Mutating a minibinder against a staphylococcal helix-turn-helix protein

The target is a helix-turn-helix type 11 domain-containing protein from Staphylococcus.

Target sequence, possibly a single domain: MNQPYRLLSIYTDLILGREVNKVYVANEWGVSCRTIQRDIAHIRNYMHESEEWHILDNPVIYDHETDSYYLNNDITENRNYYFDHAIKMIMKNKND

Starting binder, the first parent: SSFIELLFLAAFIIAGAYNLYKKAGEDEEETVSAMNAEFASYDTEEEVEKTAKKYAEKARKKLEKLS

Structure prediction before any mutation:
């Protein structure tokens, strides 16, 4: 029940350019750090399979010094393109 | 799965709304929290898809007003 919402929240923070601290998020959701690692793996898998993201090398970067995840700079620099593309995909599905 | 995929696409809509509200000076954190909570309240692909299309249409209309 909480996994889909947790995934949505973490991914939203990442694409907004926020740094996602592993321990802080684990405590926020009342889950283990291993669960957060699995969530990040889920997000990485989605991005590798997604038509929008599949060309990116290592889309979610982990910083050992801060124990935090953040999006690759290439995604950050192309943020507007990905937002416009996602809106078009959702609107295209509306017409289908 | 389609459900998780729709949630990831919904995150782009939330991010778009955040950027628009930030430019307007509104409380963007409350907006992100509210949208995340709404999507989390749904258990079916149909509900999530309908809500994603609703917010995509709102975002498109807001962009037109700003132009």
């Amino acid at each position: 029940m909480n996994q889909p919402y947790r995934l949505l929240s973490i991914y939203t923070d990442l694409i907004l350019g926020r740094e996602v601290n592993k321990v802080y998020v684990a405590n926020e959701w009342g889950v283990s750090c291993r669960t957060i690692q699995r969530d990040i793996a889920h997000i990485r898998n989605y991005m590798h399979e997604s038509e929008e993201w599949h060309i990116l090398d290592n889309p979610v970067i982990y910083d050992h010094e801060t124990d935090s995840y953040y999006l690759n700079n290439d995604i950050t620099e192309n943020r507007n393109y990905y937002f416009d593309h996602a809106i078009k995909m959702i609107m295209k599905n509306k017409n289908d | 799965s389609s459900f998780i995929e729709l949630l990831f696409l919904a995150a782009f809509i939330i991010a778009g709304a955040y950027n628009l509200y930030k430019k307007a000076g509104e409380d963007e954190e409350e907006t992100v929290s509210a949208m995340n909570a709404e999507f989390a309240s749904y258990d079916t692909e149909e509900e999530v898809e309908k809500t994603a299309k609703k917010y995509a249409e709102k975002a498109r209309k807001k962009l037109e007003k700003l132009s």

All structures and changes in binding are computational predictions, and none has been checked by experiment.

Problem: Rate Phe8Ile/Asn36Trp as positive, negative, or null for affinity.

Solution: Negative, by prediction. In the parent, binder Phe8 lies against target Tyr11, Ile43 and Tyr46, and binder Asn36 meets target Leu8. The mutant cannot be placed reliably on the target. Lost aromatic packing or the bulk of tryptophan could be responsible, and the parent stays.

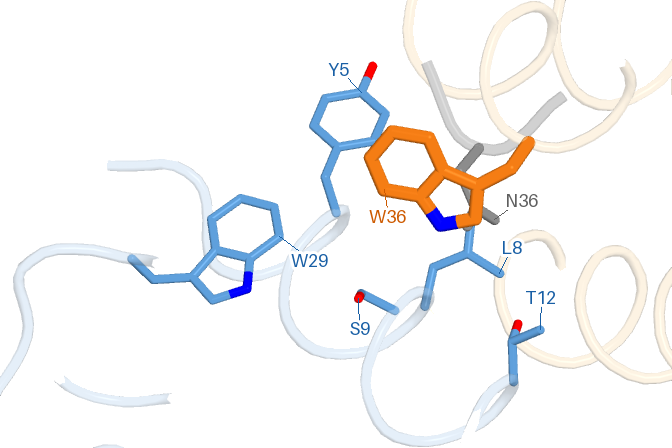
Asn36Trp near target Tyr5, Leu8, Ser9 and Thr12, with the old side chain gray, the new one orange and target residues blue. Here and below, any dashes link polar atoms that lie close in one sampled model; only those that persist from model to model count as bonds in the text.

Problem: Would Ile14Val/Phe39Lys disrupt binding to the target?

Solution: Yes, weaker binding is predicted. The parent's Ile14 rests on target Thr12, and its Phe39 grazes target Leu8. Both mutations reduce hydrophobic surface, a plausible cost, but the mutant's position is too uncertain to show new contacts. Neither is kept.

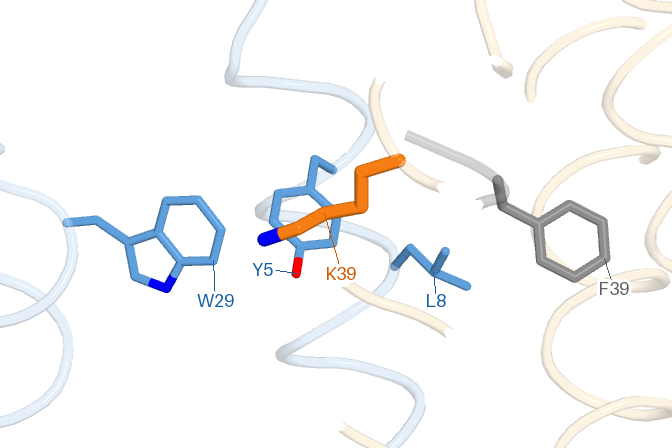
Phe39Lys, overlaid on the parent's pose, near target Tyr5, Leu8 and Trp29.

Problem: Would dropping Ala15Gln/Ala52Lys from the panel mean missing a better binder?

Solution: No, drop it; predicted binding declines. Binder Ala15 sits against target Ile15 and Phe83, while binder Ala52 just reaches target Ile90. Long polar side chains may suit these greasy surroundings poorly, though the mutant yields no dependable complex to inspect.

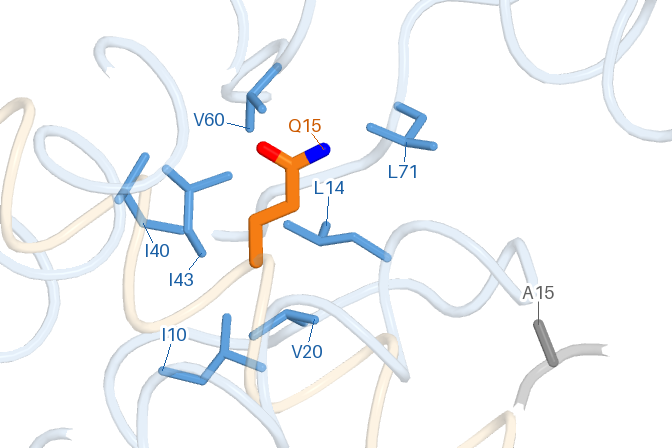
Ala15Gln, overlaid on the parent's pose, with target Ile10, Leu14, Val20 and Ile40 among the residues drawn.

Problem: Does Asn36Gln/Glu57Asp impair binding?

Solution: No, predicted binding is left intact. Binder residue 36 trades target Leu8 for Tyr5, and shortening binder Glu57 loses its salt bridge to target Lys94. Elsewhere, binder Ala59 gains target Phe83 and binder Ala11 loses target Thr12. The salt bridge appears dispensable, but with no net gain the parent stays.

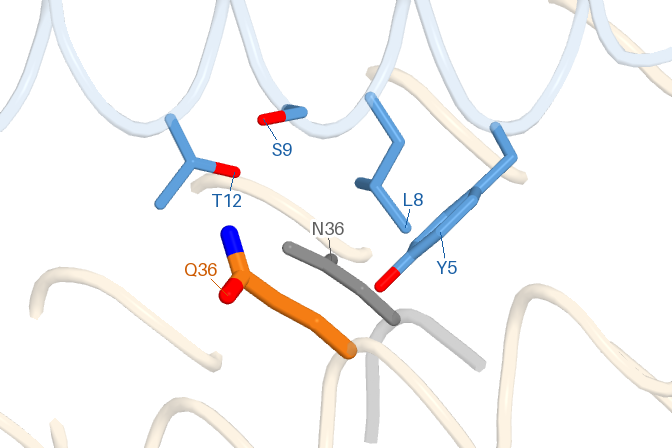
Asn36Gln near target Tyr5, Leu8, Ser9 and Thr12.

Problem: Rate Leu7Phe/Phe12Arg as positive, negative, or null for affinity.

Solution: Negative, as computed, so it is set aside. The parent's Leu7 touches target Pro4, and its Phe12 nestles among target Ile15, Trp53, Tyr82, Phe83 and Ala86. Burying arginine's charge there is probably costly, but the mutant has no trustworthy placement, and Leu7Phe may contribute.

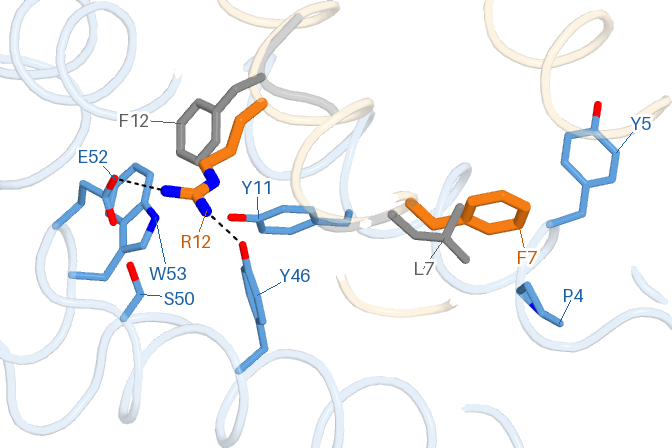
Leu7Phe/Phe12Arg with target Pro4, Tyr11, Tyr46 and Trp53.

Problem: Would Ala15Lys disrupt binding to the target?

Solution: Yes, binding is predicted to suffer, and the parent stays. Binder Ala15 fits its methyl group against target Ile15 and Phe83, whereas lysine leaves the binding mode unresolved. This mutation acts alone and, taken with the earlier glutamine, suggests that the site disfavors long polar side chains.

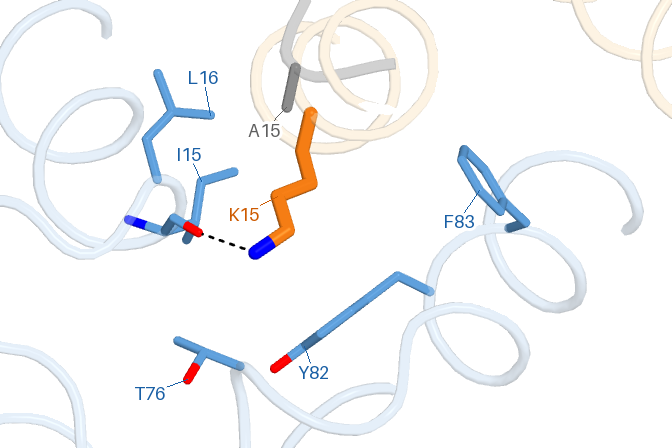
Ala15Lys near target Ile15, Leu16, Tyr82 and Phe83.

Problem: Suppose Glu5Tyr/Phe12Tyr is dropped. Is a better binder missed?

Solution: No, it can go; computed binding falls. In the parent, binder Glu5 leans on target Tyr46, and binder Phe12 occupies the hydrophobic patch around target Ile15 and Tyr82. An added hydroxyl on that rigid ring may fit poorly, but without a reliable complex either mutation could be at fault.

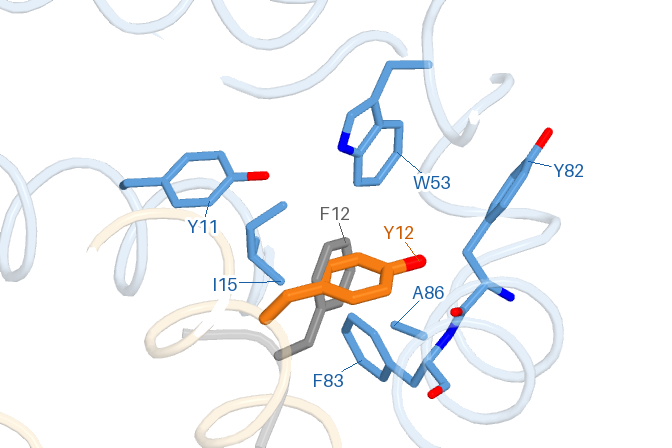
Phe12Tyr among target Tyr11, Ile15, Trp53, Tyr82, Phe83 and Ala86.

Problem: Does Phe8Glu/Ala40Arg impair binding?

Solution: Yes, modelled binding is impaired, and the pair is discarded. Charges replace binder Phe8, which contacts target Tyr11, Ile43 and Tyr46, and binder Ala40, which contacts target Tyr5. The new contacts are uncertain, but stripping water from either charge could explain the loss.

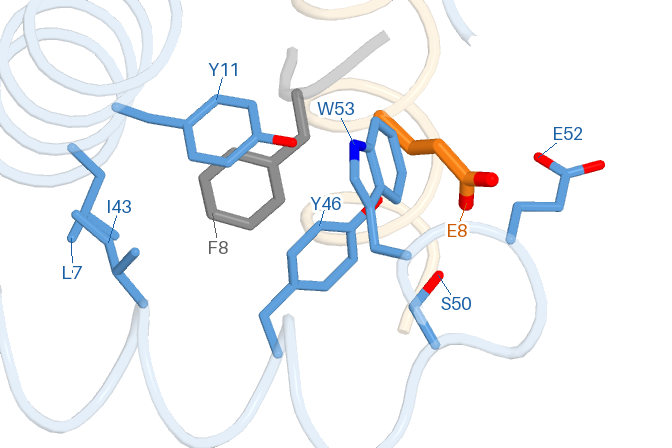
Phe8Glu near target Leu7, Tyr11, Ile43 and Tyr46.

Problem: Rate Ala17Leu as positive, negative, or null for affinity.

Solution: Positive, with a large predicted gain, and this mutant becomes the parent. Binder Ala17 has no consistent target contact, and leucine only brushes target Phe83, which hardly explains the result. Farther along the first helix, binder Ile4, Leu7 and Phe8 gain contacts with target His42, Leu7 and Ile15, respectively. Leucine may help seat the whole helix, perhaps through packing within the binder.

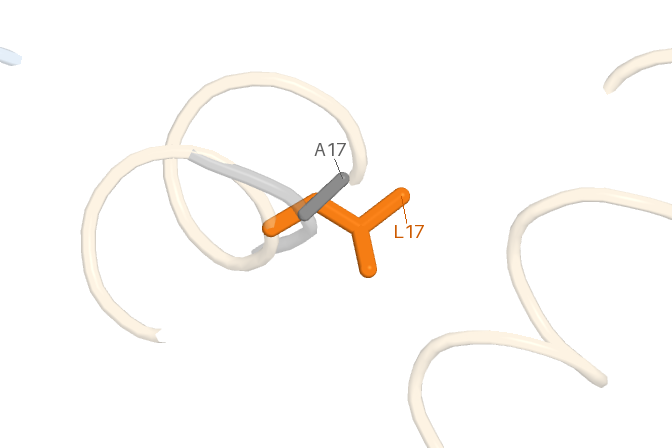
Ala17Leu, with no target residue near enough to be drawn.

Problem: Would Phe12Gln/Leu63Lys disrupt binding to the target?

Solution: No, it enhances predicted binding, and both mutations join the parent. At binder position 12, glutamine keeps target Ile15 and Tyr82, gives up Trp53 and Ile75, and adds Ala86. Binder Lys63 retains leucine's contact with target Phe83 and forms a salt bridge to target Asp84, a natural use of a hydrocarbon stem with a charged tip. Contacts also shift around binder Ile4, Leu7 and Phe8. Neither mutation can be credited alone.

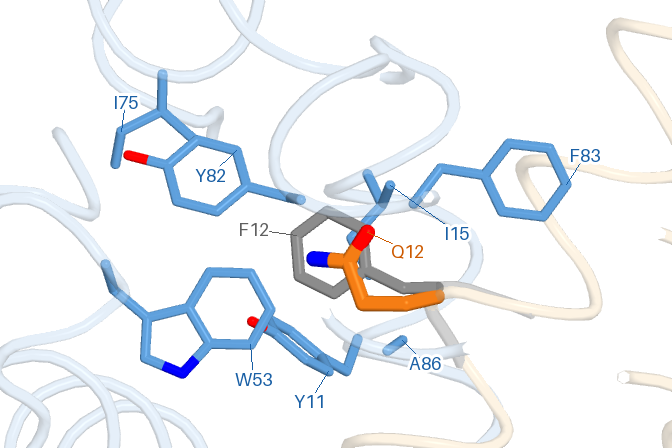
Phe12Gln among target Tyr11, Ile15, Trp53, Ile75, Tyr82 and Ala86.

Problem: Would leaving Phe3Leu/Ala11Phe off the panel mean missing a better binder?

Solution: No, leave it off; predicted binding falls sharply. The parent's Phe3 covers target Pro4, and its Ala11 tucks against target Tyr11 and Thr12. The mutant finds no convincing placement. A ring at binder position 11 may wedge the helices apart, although losing the Phe3 ring could also matter.

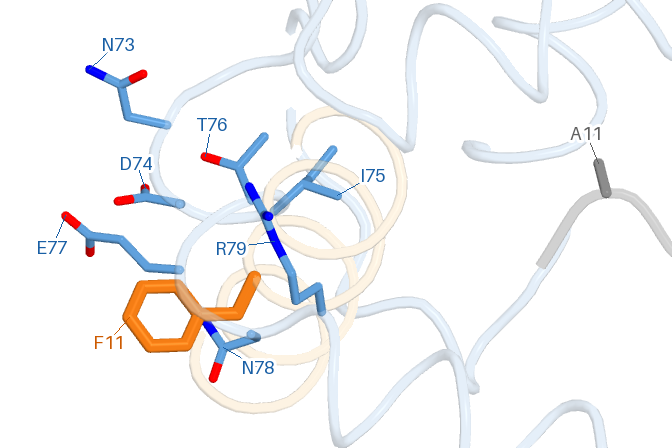
Ala11Phe, overlaid on the parent's pose, with target residues Asn73 through Arg79.

Problem: Does Leu20Gln/Phe39Thr impair binding?

Solution: No, computed binding is about the same, and the parent stays. Binder residues 20 and 39 still meet target Phe83 and Leu8, respectively, so both seem to tolerate a more polar side chain. Gains elsewhere, such as binder Val32 on target Leu16, may offset losses that include the salt bridge from binder Glu29 to target Arg18.

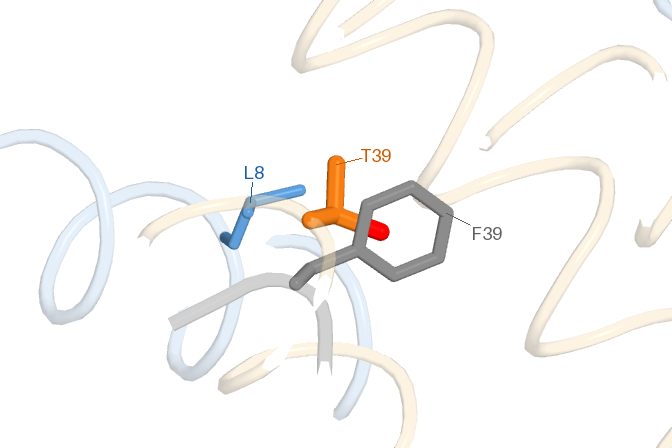
Phe39Thr beside target Leu8.

Problem: Rate Phe8Leu/Ala10Val as positive, negative, or null for affinity.

Solution: Null, by prediction, so neither is kept. Leucine at binder position 8 holds target Tyr11 and Tyr46 but lets go of Leu7, His42 and Ile43. Binder Val10 reaches target Leu8, as alanine does not, and binder Ile13 gains target Ile90. A ring at position 8 thus seems optional here, perhaps because the added packing compensates.

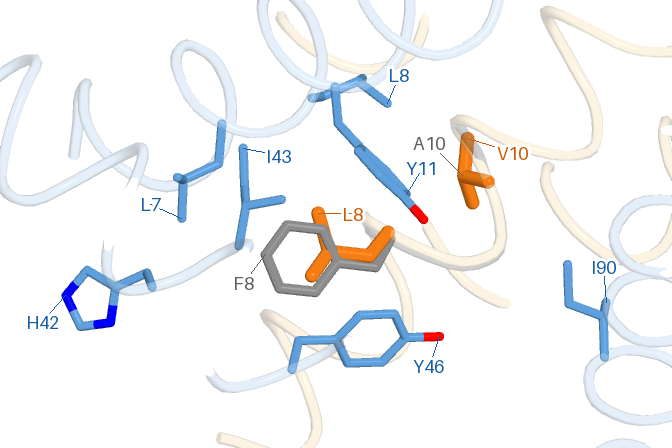
Phe8Leu/Ala10Val with target Leu7, Leu8, Tyr11, His42, Ile43 and Tyr46.

Problem: Would Leu9Trp/Ala11Ser disrupt binding to the target?

Solution: No, modelled binding looks undisturbed. Binder Trp9 meets the same target residues as leucine: Ala86, Met89 and Ile90. Binder Ser11 keeps alanine's packing against target Tyr11 and Thr12, and adds hydrogen bonds to target Thr12 and the backbone of target Leu8. These may merely repay the cost of burying a hydroxyl. The parent stays.

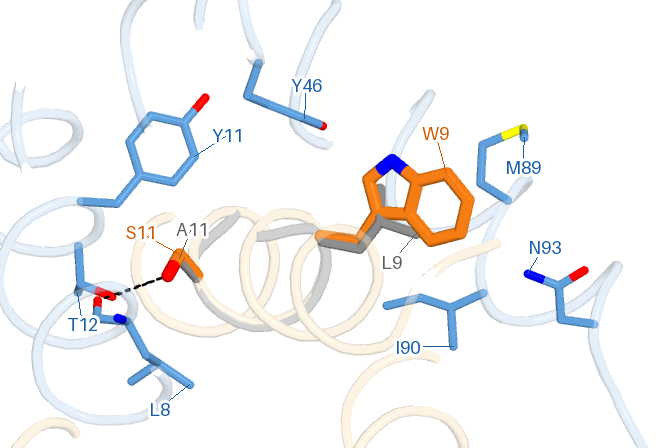
Leu9Trp/Ala11Ser with target Leu8, Tyr11, Thr12, Met89 and Ile90.

Problem: If Leu6Met/Ala11Gln is dropped, is a better binder lost?

Solution: No, drop it; binding is predicted to be far weaker. Binder residue 6 makes fuller contact with target Ile90, and binder Gln11 lies against target Leu8 and Tyr11 while hydrogen bonding to Thr12. However, binder Ile4 loses target Pro4 and Leu7, and binder Gln12 loses target Ile15. As with phenylalanine, bulk at position 11 may displace the helix, though neither is tested alone.

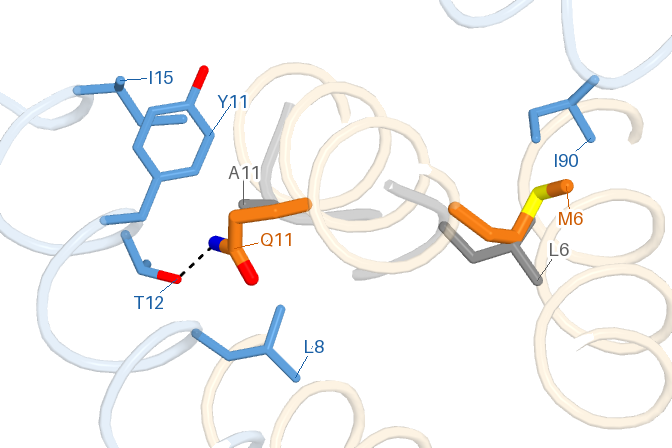
Leu6Met/Ala11Gln with target Leu8, Tyr11, Thr12, Ile15 and Ile90.

Problem: Does Asn36Leu/Glu64Lys impair binding?

Solution: No, it improves predicted binding and becomes the parent. Binder Asn36 only skims target Leu8 and Thr12, whereas leucine settles against target Leu8 and Ser9. Binder Ile13 gains target Ile90, and binder Ala56 loses target Ile87. Hydrophobic packing at position 36 is a plausible reason. Binder residue 64 has no persistent target contact before or after, but its charge reversal could still contribute.

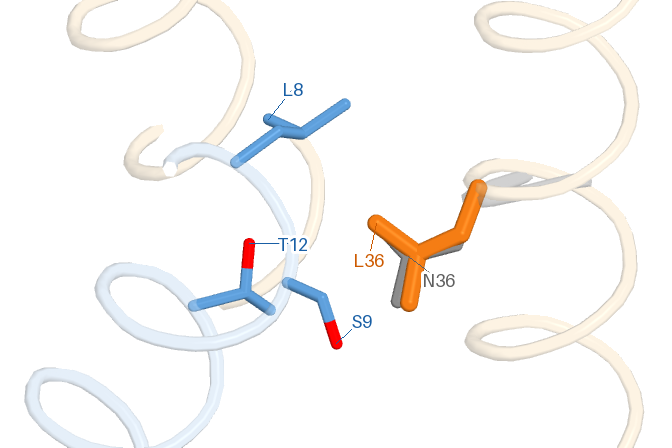
Asn36Leu near target Leu8, Ser9 and Thr12.

Problem: Rate Gln12Leu/Arg60Lys as positive, negative, or null for affinity.

Solution: Negative, as modelled, so the parent stays. In this parent, binder Gln12 hydrogen bonds to target Tyr11. Leucine forfeits that bond while keeping target Ile15, Tyr82 and Ala86 and adding Trp53. Binder Lys60 rests on target Ile87, where arginine only grazes Ile87 and Met91. The lost hydrogen bond may explain the decline, but the mutations are not separated.

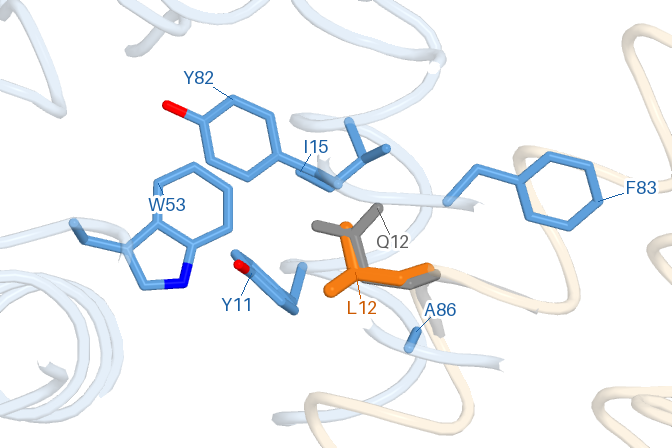
Gln12Leu among target Tyr11, Ile15, Trp53, Tyr82 and Ala86.

Problem: Would Tyr42His disrupt binding to the target?

Solution: No, expected binding is about unchanged, and the parent stays. This binder loop residue makes a backbone hydrogen bond to target Tyr5 with either side chain, which probably explains the tolerance.

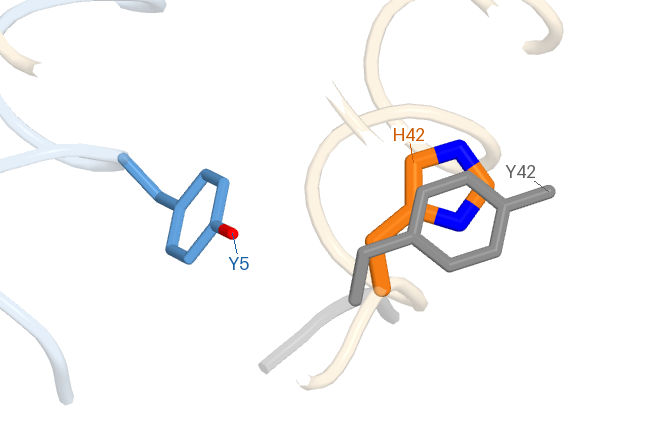
Tyr42His beside target Tyr5.

The best design carries Phe12Gln/Ala17Leu/Asn36Leu/Leu63Lys/Glu64Lys. Its interface is modelled with confidence, and it is predicted to bind far better than the starting binder.

Final sequence: SSFIELLFLAAQIIAGLYNLYKKAGEDEEETVSAMLAEFASYDTEEEVEKTAKKYAEKARKKKKKLS

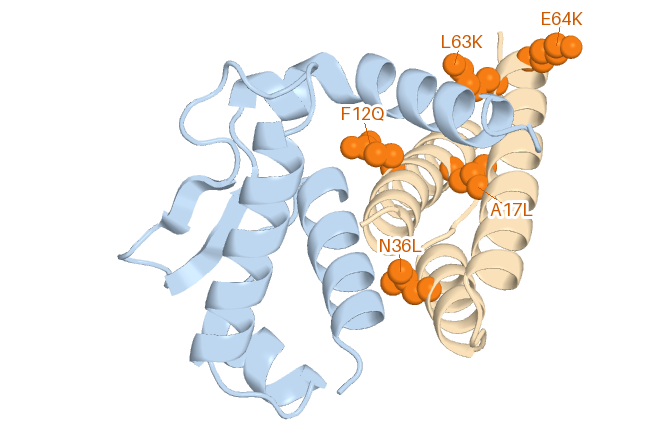
The final complex, with the target pale blue, the binder pale orange and side chains that differ from the start as orange spheres.

The predictions favor a largely hydrophobic first helix as the center of the interface. Binder position 8 suits a nonpolar side chain against target Tyr11 and Tyr46: phenylalanine or leucine serves, while paired mutants carrying isoleucine or glutamate fare worse. Binder positions 9 and 13 supply hydrophobic cover for target Ala86 and Ile90. Leucine at binder position 17 gives the clearest single gain despite scant target contact. At binder position 12, the favored design has glutamine, which combines packing with a hydrogen bond to target Tyr11.

On the other helices, the predictions favor leucine at binder position 36, against target Leu8 and Ser9, and lysine at binder position 63, spanning target Phe83 and Asp84. Like Gln12, each arrives with a second mutation, so its own share is uncertain.

The predictions also favor keeping binder positions 11 and 15 small, with alanine or serine at 11 and alanine at 15. They argue against bulk at those sites, against charges in the hydrophobic patches facing binder positions 8, 12 and 15, and against adding a hydrogen bond at the expense of packing along the helix.